Reshaping a minibinder against a TetR family regulator

A lone phenylalanine sits among the charged and aliphatic side chains of a mostly helical site on a TetR family transcriptional regulator from Rhodospirillales. Facing it is a 68-residue minibinder. All structures and outcomes described here are computed, not measured.

Target sequence: MGRLQEPDMRTDILDAAEAIVRQHGFNGFHIEDVAASLDMERAEILKHFPNKDDLVRVLAERYAAHFLEQAGAVLRQPGTVSDRIAAYGELFRNSYQDDGKMCLCGILAAEGADIPRSVRVIVADFFRVNIELLEATTQKKQEARLILSSLEGAILLARANENIGPLNDVISDLRLRYV

Starting binder: SREELEEEMEERVRDFLREQGRTGDFLALFDLLDELAEEYFEAFGDVDPSDIMIFLFELFFRFRAEDR

The binder's third helix lies along the target's E61 to E69 stretch and reaches that phenylalanine, F126. Its second helix meets target R76 and L133, and its first meets the target's N-terminus. Each variant is built on and compared with the template, the best design so far.

The variant with F to K at position 30 and R to N at position 62 is thought to leave the binder much less able to bind. In the second helix, F30 rested against target G72, R76 and L133, whereas lysine just brings a positive charge near R76. In the third, N62 hydrogen-bonds to target E61 in place of a salt bridge. Lost packing and charge repulsion are plausible causes.

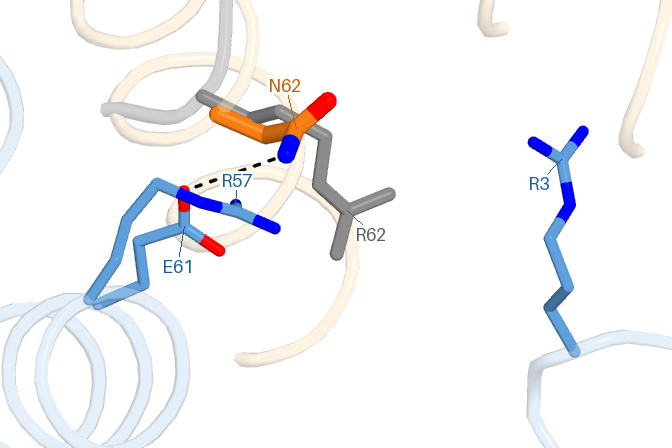
R to N at position 62 near target R3, R57 and E61, with the old side chain gray, the new one orange and target residues blue. The close-ups each come from a single predicted structure, whose polar contacts are dashed; the discussion ignores those that don't recur across predictions.

Think of E to Y at position 10 with F to W at position 61 as a large predicted downgrade to binding. The first helix gives up a salt bridge to target R3, and Y10 only grazes target M1. Binder F61 nestled among target E61, A64, A65, L68, D125 and F126. Tryptophan adds a hydrogen bond to D125 but loses F126, suggesting a poorer fit.

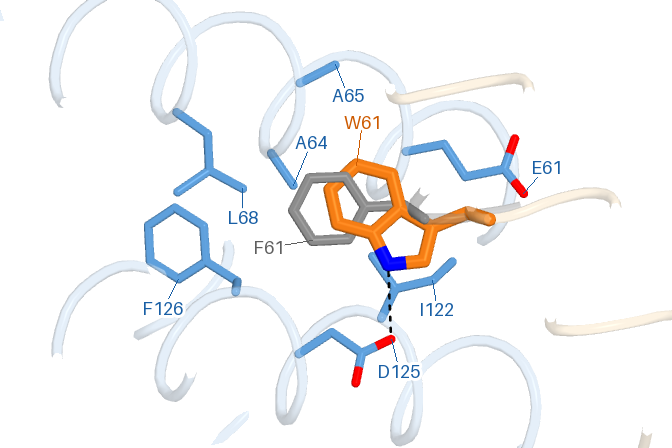
F to W at position 61 among target E61, A64, A65, L68, I122, D125 and F126.

The predicted effect of F to N at position 55 with F to Y at position 61 is strongly detrimental. Binder F55 covered target R3 and L4, a job for which small, polar asparagine seems ill suited, and tyrosine adds a hydroxyl to a largely nonpolar pocket. The variant cannot be placed reliably on the target, so its new contacts are unknown.

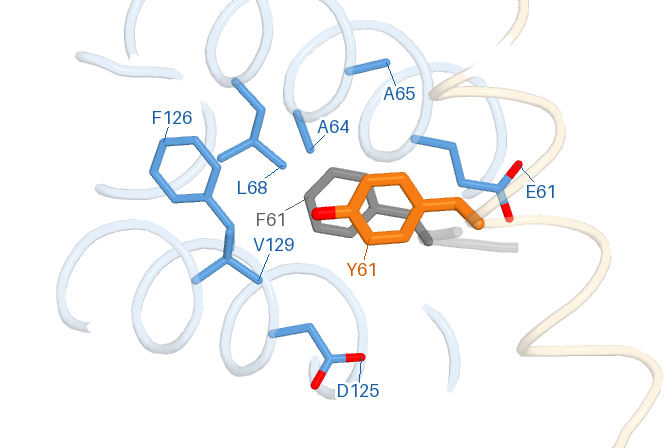
F to Y at position 61 near target A64, A65, L68, D125 and F126.

E to K at position 10 with F to V at position 61: a far worse binder in the prediction. Again no trustworthy arrangement emerges. Lysine reverses the charge that paired with target R3, and valine probably underfills the pocket. Larger, more polar and smaller replacements for F61 have all fared badly, though always alongside another mutation.

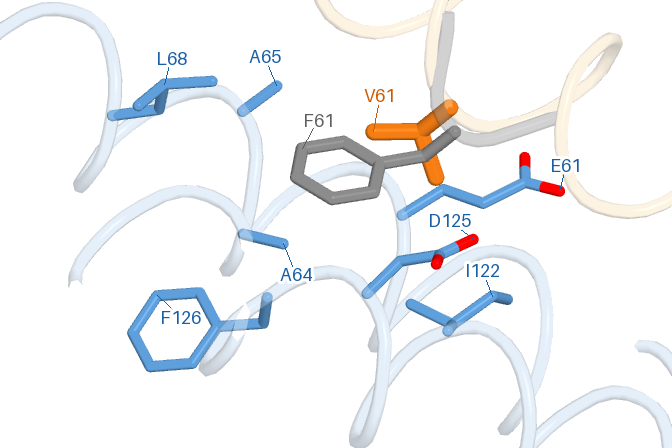
F to V at position 61, overlaid on the template's pose, near target A64, A65, L68, D125 and F126.

After D to M at position 46 and R to Y at position 62, the binder is expected to bind more loosely. The loop residue D46 hydrogen-bonded to target Q5, while methionine finds no lasting partner. Y62 still touches target E61 but cannot form a salt bridge. Losing these polar links may outweigh moving a positive charge away from target R3 and R57.

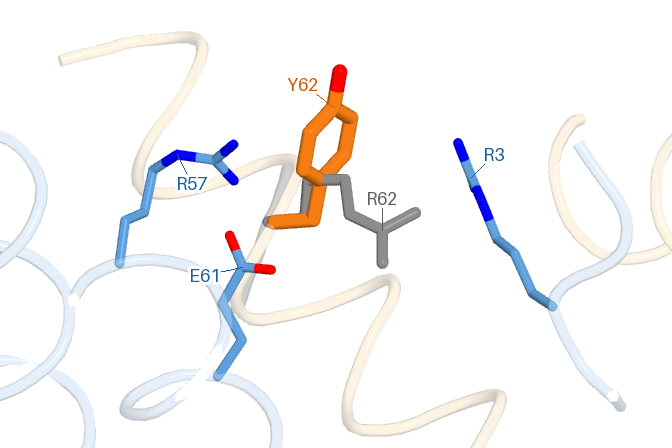
R to Y at position 62 near target R3, R57 and E61.

Relative to the template, E to P at position 6 with E to Q at position 58 makes the modelled interaction weaker. Binder E6 touched target G2 and hydrogen-bonded to the backbone of R3. Proline does neither and may distort the first helix. Q58 keeps the glutamate's contacts with target R62 and A65, so the visible loss is mainly at the N-terminus.

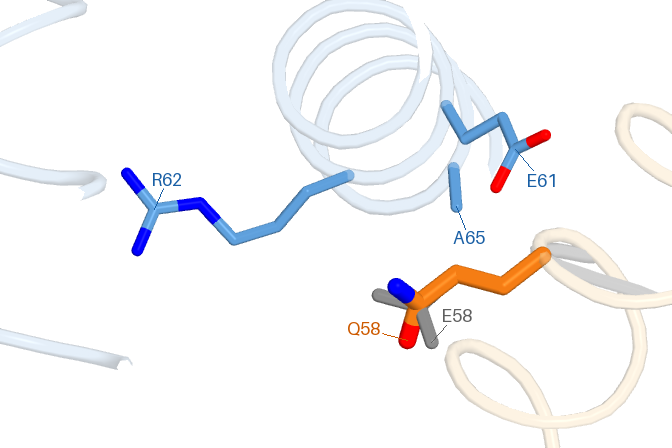
E to Q at position 58 near target E61, R62 and A65.

The variant with E to A at position 6 and F to D at position 26 is thought to be less able to bind. Alanine suits a helix, yet it too loses hold of the target. Binder F26, in the second helix, lay against target L68, V129, E132 and L133. Aspartate gains a salt bridge to target R128 but abandons both leucines and sits near negative E132, probably a poor exchange.

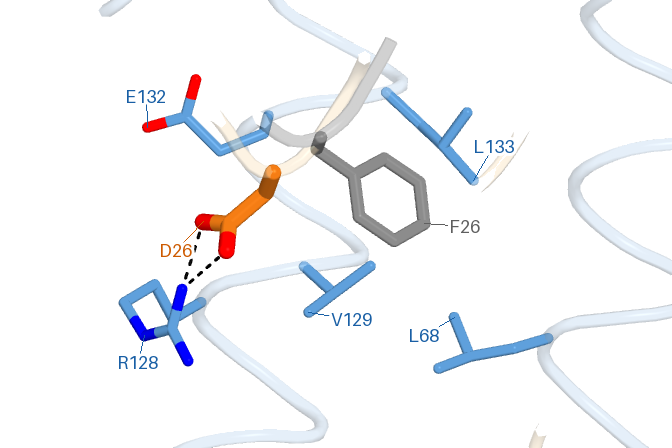
F to D at position 26 near target L68, R128, V129, E132 and L133.

Think of R to D at position 2 with E to D at position 6 as a predicted downgrade. Binder R2 touched target Q5, and D2 has no stable contact. The shorter D6 hydrogen-bonds to the backbone of target M1 and G2 instead of R3, suggesting that reach matters here as well as charge.

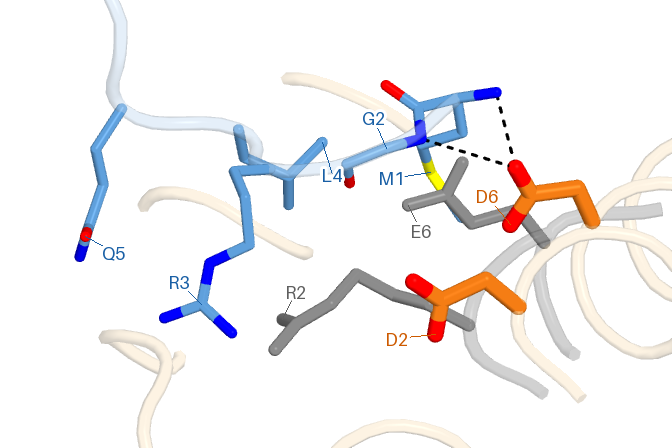
R to D at position 2 and E to D at position 6 beside target M1 through Q5.

The computed effect of S to G at position 50 with F to W at position 57 is roughly neutral. Both lie in the third helix. Glycine keeps little of serine's contact with target E69. Tryptophan retains target A65 and L68 and trades E69 for V129, while binder M53 picks up E69. These shifts may balance out, and the template stays as it is.

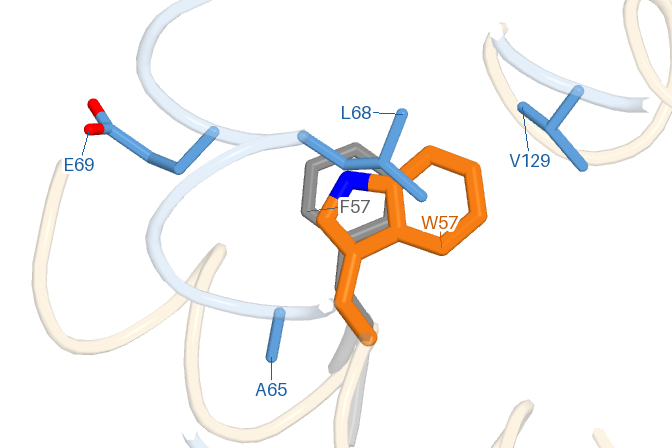
F to W at position 57 near target A65, L68, E69 and V129.

R to Y at position 2 with F to W at position 30: a better predicted binder. Y2 keeps the contact with target Q5. W30 retains target G72, R76 and L133 and also reaches L68, so the larger ring plausibly covers more nonpolar surface. Elsewhere, binder E58 gains a salt bridge to target R3, and binder E6 a hydrogen bond to the backbone of target L4. Neither mutation can be credited alone, and both enter the template.

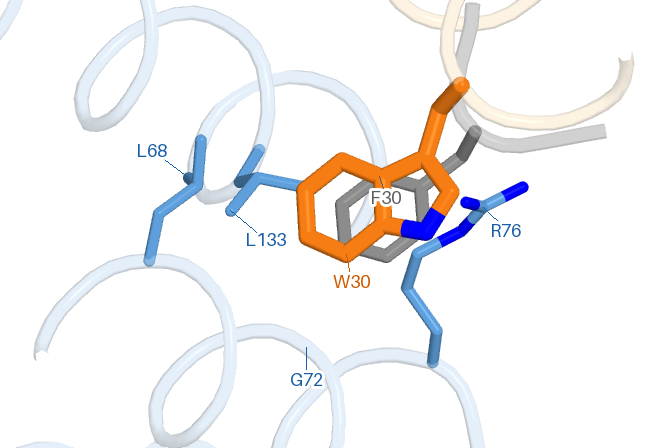
F to W at position 30 near target L68, G72, R76 and L133.

After F to Y at position 26 and E to R at position 58, the binder is expected to bind far more loosely. Y26 leaves target L68 and V129 for the charged R128 and E132. R58 pairs with the target's E6 but gives up the salt bridge to R3, and it places a positive charge beside target R62, which probably counts against it.

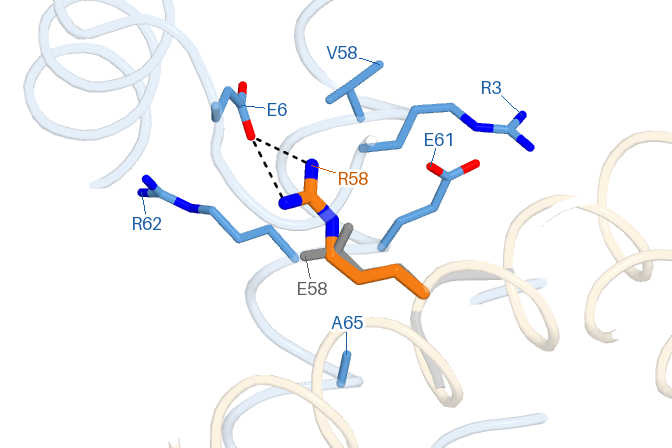
E to R at position 58 near target R3, E6, R62 and A65.

Relative to the template, F to K at position 57 with E to N at position 58 makes the modelled interaction much weaker. K57 forms a salt bridge with target E69 but loses the ring's contact with L68. N58 only brushes the target and no longer pairs with R3. The new ion pair apparently cannot make up for these losses.

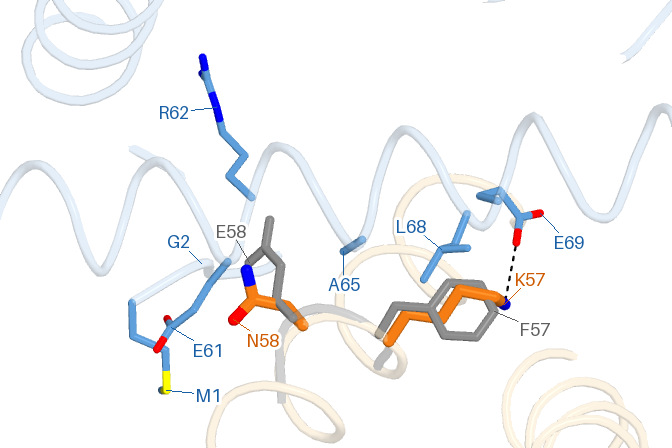
F to K at position 57 and E to N at position 58 near target E61, R62, A65, L68 and E69.

The variant with Y to S at position 2 and F to I at position 63 is thought to leave the binder better able to bind. Serine still touches target Q5 and adds a hydrogen bond to the backbone of G2. Position 63, in the third helix, has no persistent target contact before or after, so contacts cannot explain any part it plays. Binder R62 loses its salt bridge to target E61, suggesting that this bridge is dispensable. Both mutations join the template, which keeps W30.

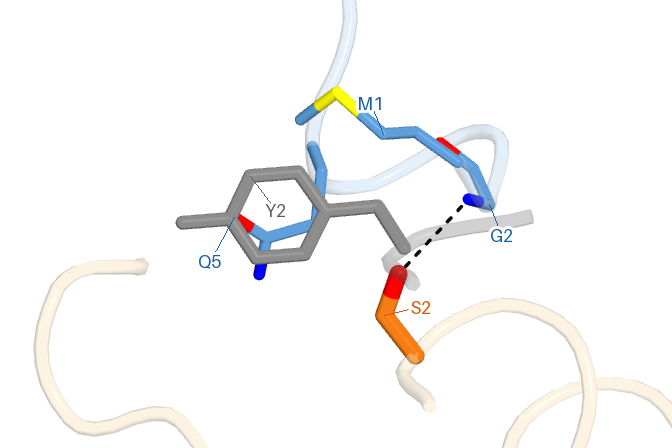
Y to S at position 2 near target M1, G2 and Q5.

Think of F to Y at position 26 with S to A at position 50 as a predicted downgrade. A50 touches target E69 as serine did. Y26 keeps target V129 but again loses L68 and meets R128, perhaps because its hydroxyl prefers polar surroundings.

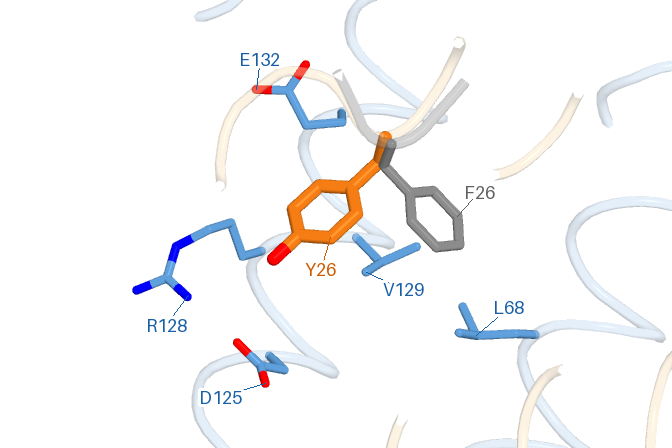
F to Y at position 26 near target L68, D125, R128, V129 and E132.

The predicted effect of F to Y at position 26 with R to S at position 68 is detrimental. Near the binder's C-terminus, S68 touches target V121 but loses a backbone hydrogen bond with R117. Y26 now meets target V129, E132 and L133. Every replacement of F26 has lost target L68, a plausible shared weakness, although none was tested alone.

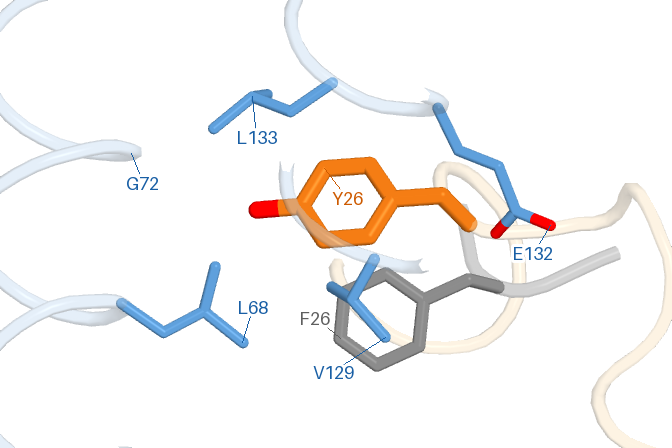
F to Y at position 26 near target L68, G72, V129, E132 and L133.

E to W at position 6 with D to E at position 67: a worse binder in the prediction. W6 touches target L4 but loses glutamate's hydrogen bonds to the backbone of R3 and L4, and binder S2 loses its contacts too. In the C-terminal loop, E67 drops the backbone hydrogen bond that D67 made with target R117. The binder seems to loosen at both ends.

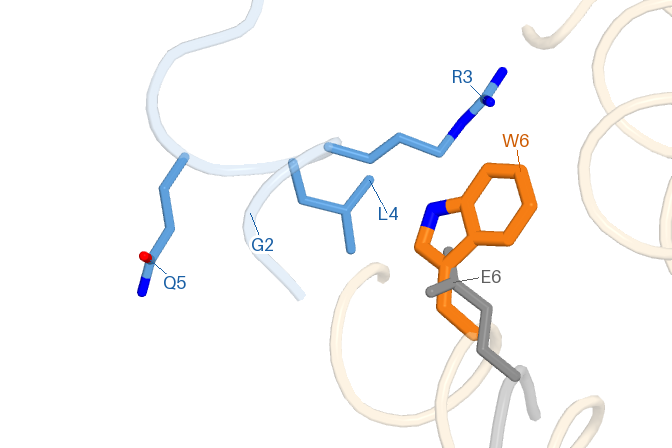
E to W at position 6 near target G2, R3, L4 and Q5.

The best design overall carries R to S at position 2, F to W at position 30 and F to I at position 63. It is predicted to bind better than the starting binder, with a confidently modelled interface.

Final binder: SSEELEEEMEERVRDFLREQGRTGDFLALWDLLDELAEEYFEAFGDVDPSDIMIFLFELFFRIRAEDR

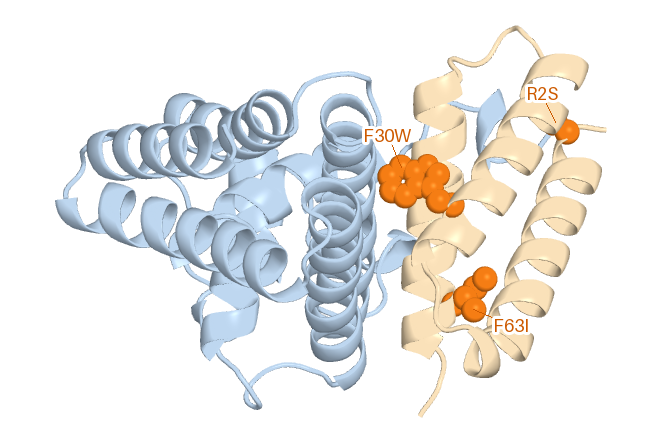
The final complex, with the target pale blue, the binder pale orange and the side chains that differ from the start as orange spheres.

Because mutations came in pairs, the preferences at single positions are inferences. The predictions favor an aromatic core on the binder: phenylalanine at 61 in the pocket by target A64, A65, L68 and F126, phenylalanine at 26 against target L68 and V129, tryptophan at 30 spanning target L68 to R76, and phenylalanine or tryptophan at 57. At the target's N-terminus, they favor binder F55 over R3 and L4, glutamate at 6 to reach the backbone, glutamate at 58 to pair with R3, serine at 2 to hydrogen-bond to G2, and aspartate at 46 for Q5.

They disfavor swapping the binder's core rings for charged side chains even when a salt bridge results, adding a hydroxyl at 26 or 61, resizing the side chain at 6 or 61, and placing positive charge at 30 or 58 beside the target's arginines.